User: How does this antibody Fv sit on its target, a thiol-disulfide isomerase/thioredoxin?

Target: MRQQPDGTGGARLDPTALGIGALGRRATLVQFSSAFCQPCRATRRILHEVSAMVAGVGHAEIDAEEHLGLVRELDIVRTPAVLVLDAAGREVGRAYGQPRTADVIAALGAAVAEGEEGEEGDPADGGGGAARAASPDSAPPPRD

Starting design: VH: QITLKESGPTLVKPTQTLTLTCTVSGFSLTSARVHWIRQPPGKALEWLGVIYGGGGTRYNAAFMSRLTITKDNSKNQVVLTMNNMDPVDTATYYCARTAKLDLWFDYWGQGTLVTVSS VL: DIQMTQSPSSLSASVGDRVTITCKASQDIDIDVAWYQQKPGKAPKLLIYDASTRHTGVPDRFSGSGYGTDFTFTISSLQPEDIATYFCQQYLYSPLTFGQGTKLEIK

Model: Both chains surround target Phe36, with heavy-chain Leu101 and Leu103 lying along its loop. Heavy-chain Arg33 and Tyr52 meet the target's acidic patch of Asp63, Glu65 and Glu66, while light-chain aspartates pair with target Arg41 and Arg45. Numbering is sequential along each chain. All structures and binding outcomes here are computed, not measured.

User: What do heavy-chain G54A + light-chain I31G do to affinity?

Model: Predicted affinity falls, so the start remains the running best. Heavy-chain Gly54's backbone hydrogen-bonds to target Glu66, and light-chain Ile31 rests against target Arg45. The variant cannot be placed reliably, leaving the cause unclear.

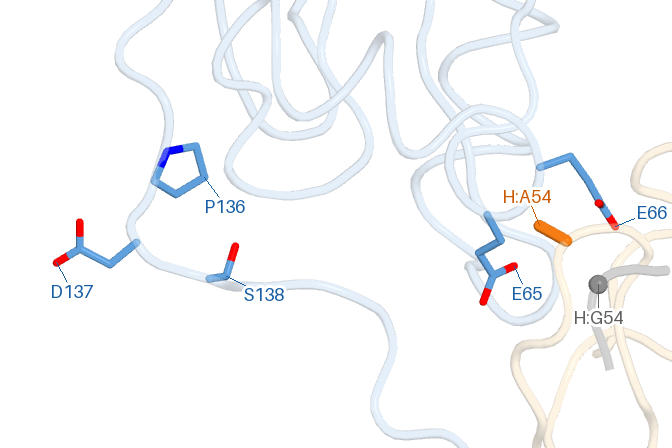
Heavy-chain G54A near target Glu65 and Glu66, with the old side chain gray, the new orange and target residues blue. Dashes in these pictures mark polar contacts in a single prediction; the text goes by what most predictions agree on, which may be fewer bonds.

User: Assume heavy-chain R58L + light-chain L92D. Does binding drop?

Model: No, it's predicted to stay level, and neither is kept. Heavy-chain Leu58 preserves the contact with target Phe36. Light-chain Asp92 adds a salt bridge to target Arg41, without evident net benefit.

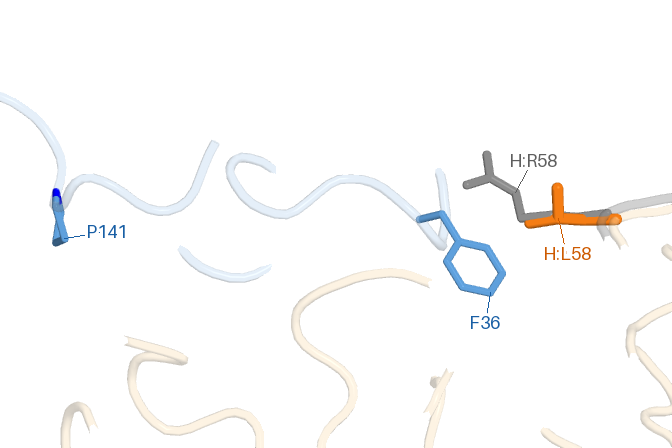
Heavy-chain R58L near target Phe36.

User: Would heavy-chain Y52F + K100G + light-chain Y93N be preferred over the running best?

Model: Yes, it's predicted to bind better, and all three carry forward. Heavy-chain Phe52 loses the hydrogen bond to target Glu65 but reaches Phe36, while light-chain Asn93 only grazes target Gln38. Heavy-chain Gly100 may let its loop settle, as neighboring Leu101 gains target Ala35, but no change is isolated.

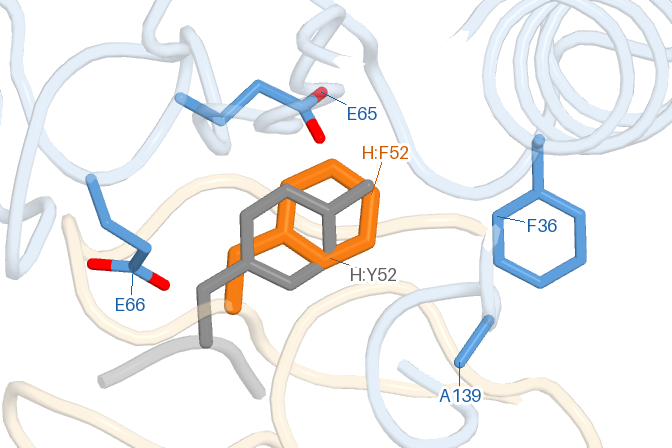
Heavy-chain Y52F near target Phe36, Glu65 and Glu66.

User: Describe the effect of heavy-chain G54A + light-chain I31G on this background.

Model: Predicted affinity holds steady, so neither is kept. Heavy-chain Ala54 engages target Glu66 more closely, while light-chain positions 30 and 31 lose target Arg45. These effects may cancel.

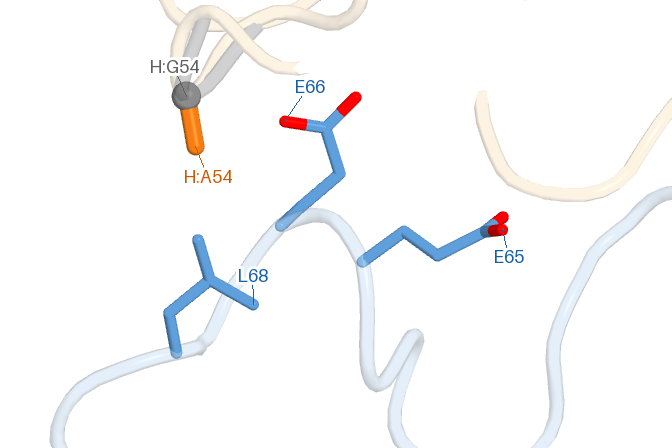
Heavy-chain G54A near target Glu65, Glu66 and Leu68, with the old binder overlaid on the new pose.

User: With heavy-chain R33K + F52Y, does binding drop?

Model: No, it's predicted to rise, and both carry forward. Lysine keeps the salt bridges to target Asp63 and Glu66 but gives up Glu65, which the restored tyrosine hydroxyl now hydrogen-bonds. Both also lie against Glu66, so the pair may fit this acidic patch more snugly.

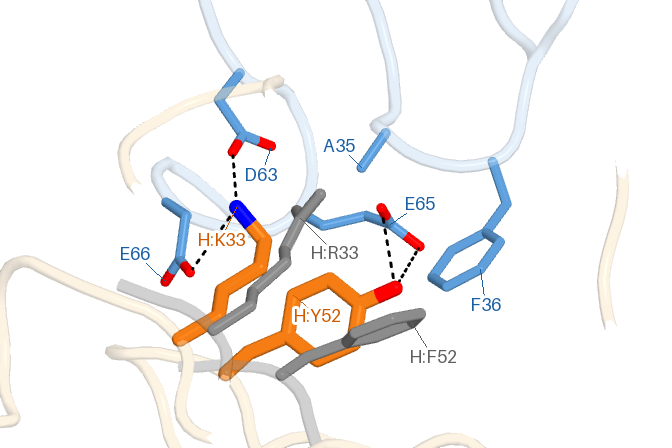
Heavy-chain R33K + F52Y near target Asp63, Glu65 and Glu66.

User: Would heavy-chain F27I + L103P be preferred?

Model: No, the running best is predicted to bind far better. Heavy-chain position 27 makes no lasting contact either way. Proline keeps target Phe36 but loses Ala35, and heavy-chain Tyr52 loses its hydrogen bond. Proline's rigid ring may distort the binding loop.

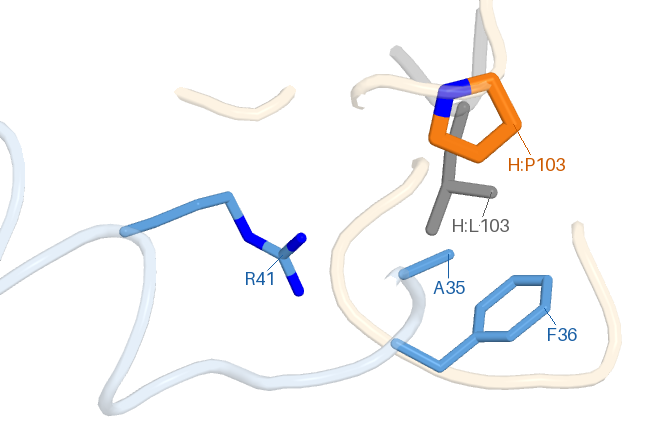
Heavy-chain L103P near target Ala35, Phe36 and Arg41.

User: How does affinity respond to heavy-chain L101N + W104Q?

Model: Predicted affinity falls. Asparagine adds hydrogen bonds to target Glu61 and the Ala35 backbone, so the contacts don't explain the decline. Burying a polar group may be costly, or heavy-chain Trp104, though off the interface, may support its loop.

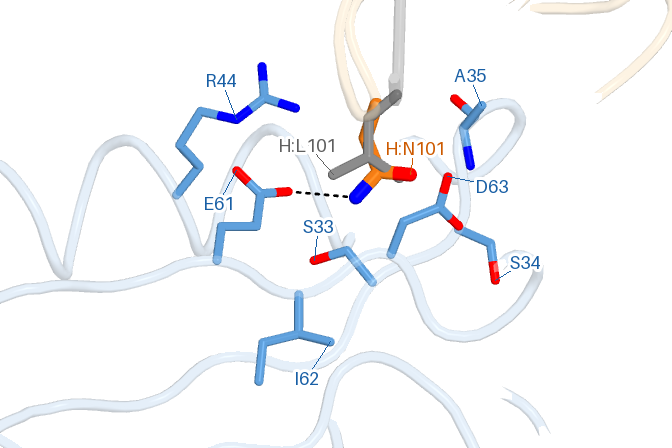
Heavy-chain L101N near target Ser33, Ser34, Ala35, Glu61 and Asp63.

User: Suppose heavy-chain R58M + L103D. Does binding weaken?

Model: Yes, it's predicted to drop sharply. Both original residues touch target Phe36, and the variant has no dependable pose. A charge beside that aromatic ring is plausibly unfavorable, though methionine may contribute.

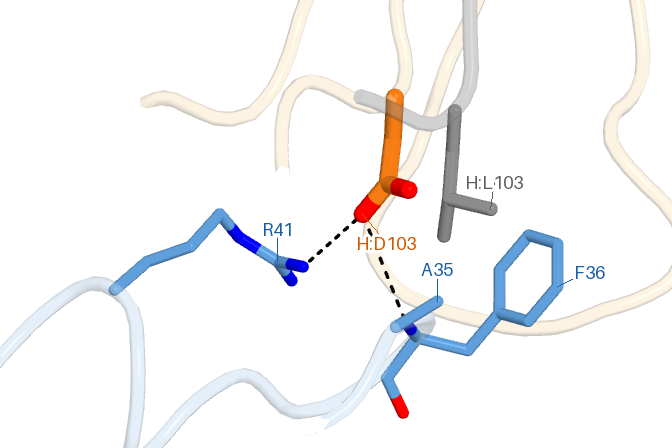
Heavy-chain L103D near target Ala35, Phe36 and Arg41.

User: Would heavy-chain A99E + W104K engage the target better?

Model: No, predictions favor the running best. Neither position holds the target before or after, yet the pose moves. The new charges may disturb the loop indirectly.

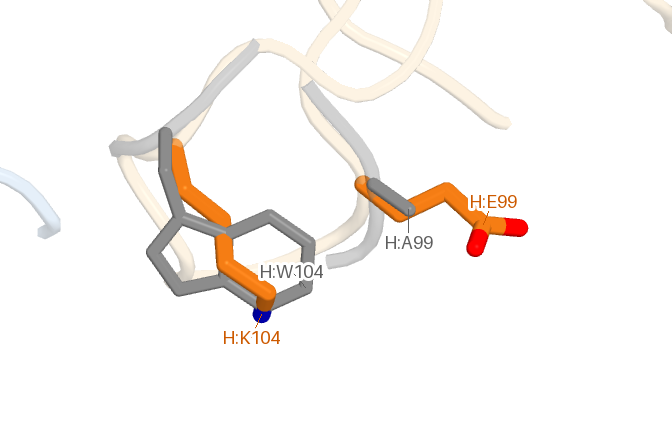
Heavy-chain A99E + W104K, with the old binder overlaid on the new pose and no target residue close enough to draw.

User: Describe the effect of heavy-chain K33H + L103V.

Model: Predicted affinity falls steeply, and no trustworthy pose emerges. Mostly neutral histidine would probably weaken the pairing with target Asp63 and Glu66, while shorter valine may fit Ala35 and Phe36 poorly.

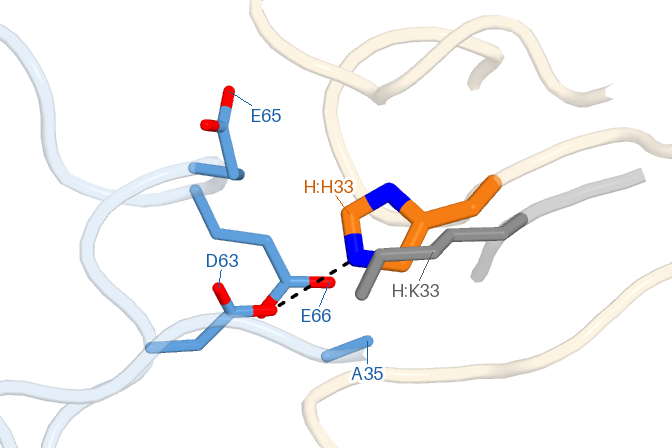
Heavy-chain K33H near target Asp63, Glu65 and Glu66.

User: Assume heavy-chain Y52F + A99L + D102I. Does binding drop?

Model: Yes, it's predicted to drop. Phenylalanine forfeits the hydrogen bond to target Glu65, and the neighboring binder backbone trades its bonds to Glu66 for bonding to Glu65. The other changed positions have no stable contact but could act indirectly.

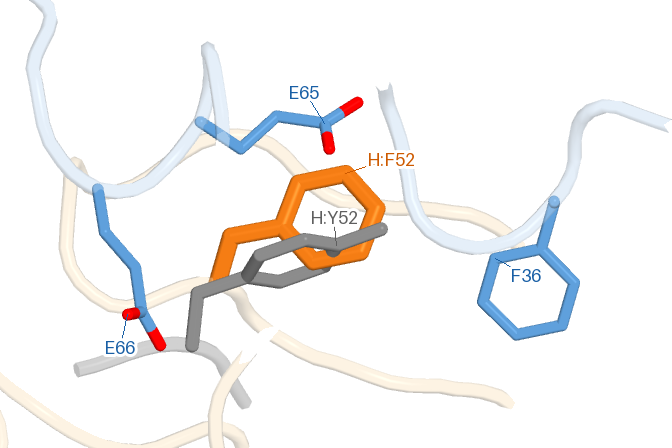
Heavy-chain Y52F near target Phe36, Glu65 and Glu66.

User: Would heavy-chain G54A + G56L be preferred?

Model: Yes, it's predicted to bind better and becomes the running best. Alanine keeps the backbone hydrogen bond to target Glu66 and adds packing there. Leucine reaches target Glu65, where glycine offers no lasting contact. Together they probably fill spare room.

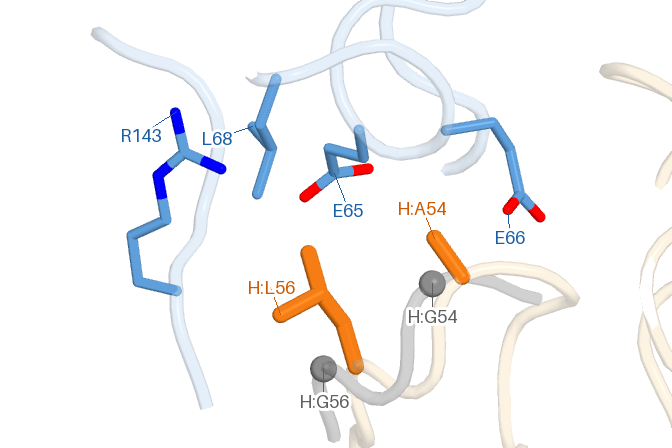
Heavy-chain G54A + G56L near target Glu65, Glu66 and Leu68.

User: What follows from light-chain S52I + N93Y?

Model: Predicted affinity rises, and both carry forward. Isoleucine makes no persistent contact, and tyrosine only brushes target Phe36 and Gln38. The gain may come from a shifted pose, in which heavy-chain Asp102 pairs with target Arg41 and Arg44, although light-chain Asp32 loses target Arg45.

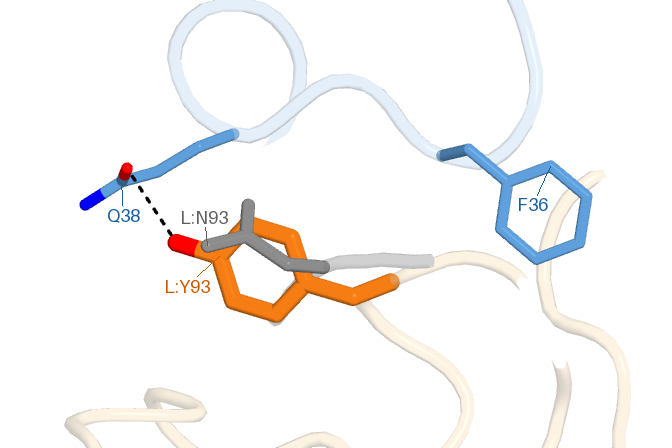
Light-chain N93Y near target Phe36 and Gln38.

User: With light-chain Y91T + S94Y, does binding drop?

Model: Yes, a large drop is predicted. Threonine gains a backbone hydrogen bond to target Arg41. The new tyrosine covers target Ala35 and Phe36, where serine touches only Phe36. Its bulk may crowd the heavy chain, whose Leu103 loses target Phe36 and whose Asp102 loses target Arg41.

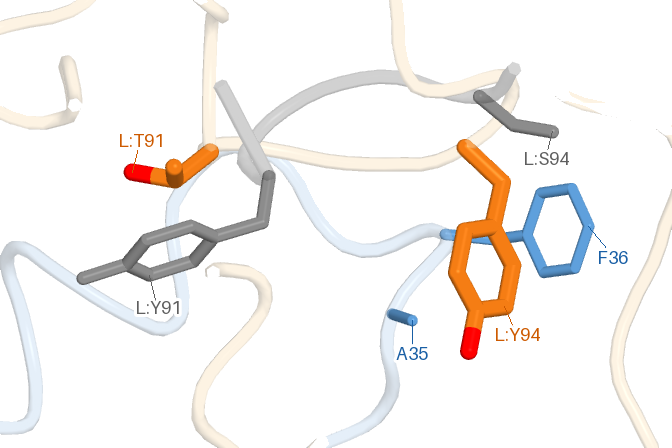
Light-chain Y91T + S94Y near target Ala35 and Phe36.

User: Would heavy-chain K33R + A54K + A99L be preferred?

Model: No, the running best is expected to bind far better. Arginine retains the salt bridges to target Asp63 and Glu66, and the new lysine adds a hydrogen bond to Glu66. Heavy-chain Asp102, however, loses target Arg41 and Arg44, which may outweigh added packing around Phe36.

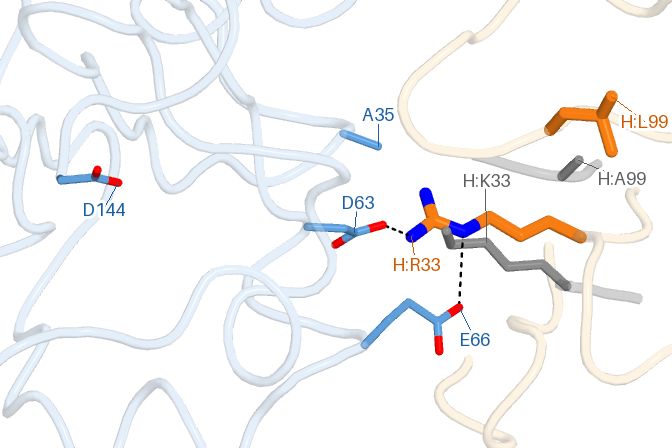
Heavy-chain K33R + A99L near target Ala35, Asp63 and Glu66.

User: Describe the effect of heavy-chain A99D + D102I.

Model: Predicted affinity falls. Isoleucine cannot form the salt bridges to target Arg41 and Arg44, and the new aspartate doesn't take them over. This round suggests that the charge's placement matters.

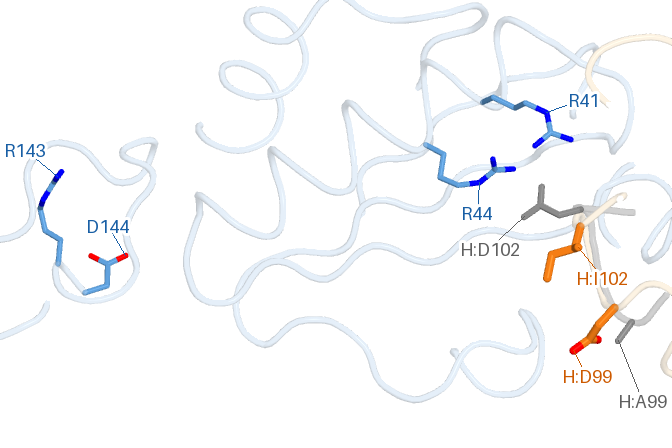
Heavy-chain A99D + D102I near target Arg41 and Arg44.

User: Assume heavy-chain Y52M + light-chain L92S. Does binding drop?

Model: Yes, it's predicted to drop. Methionine leaves target Glu65 and Glu66 for Phe36. Serine swaps packing against target Gln38 and Arg41 for a backbone hydrogen bond to Arg41, and heavy-chain Asp102 loses its salt bridges. Any of these could contribute.

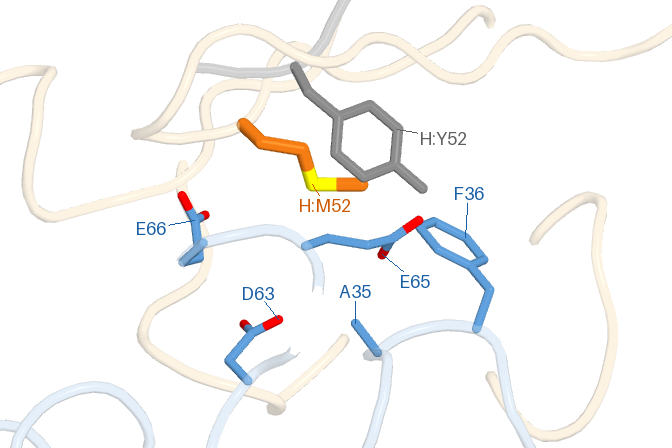
Heavy-chain Y52M near target Phe36, Glu65 and Glu66.

User: Which design ranks best overall?

Model: The one carrying heavy-chain R33K + G54A + G56L + K100G + light-chain S52I. It is predicted to bind far better than the start, with a confidently modelled interface.

Its sequence: VH: QITLKESGPTLVKPTQTLTLTCTVSGFSLTSAKVHWIRQPPGKALEWLGVIYGAGLTRYNAAFMSRLTITKDNSKNQVVLTMNNMDPVDTATYYCARTAGLDLWFDYWGQGTLVTVSS VL: DIQMTQSPSSLSASVGDRVTITCKASQDIDIDVAWYQQKPGKAPKLLIYDAITRHTGVPDRFSGSGYGTDFTFTISSLQPEDIATYFCQQYLYSPLTFGQGTKLEIK

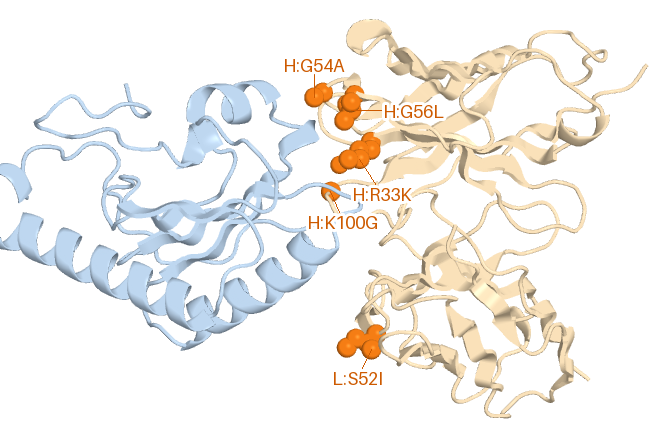
The whole complex, with the target pale blue, the binder pale orange and side chains differing from the start as orange spheres.

User: What does this target want from a binder?

Model: Every round combines changes, so individual preferences are inferences. At the target's acidic patch, predictions favor heavy-chain Lys33 for charge pairing, Tyr52 for hydrogen bonding, and Ala54 and Leu56 for packing.

Along target Ser33 to Phe36, they favor nonpolar heavy-chain Leu101 and Leu103, with flexible Gly100 nearby and a small light-chain Ser94. The target's arginines suit aspartates: heavy-chain Asp102 for Arg41 and Arg44, light-chain Asp32 for Arg41, and light-chain Asp30 for Arg45.

The predictions disfavor variants that replace heavy-chain Leu103, strip the charge from heavy-chain Asp102, or add bulk at light-chain position 94. They also favor leaving heavy-chain Ala99 and Trp104 alone, even though neither holds the target directly.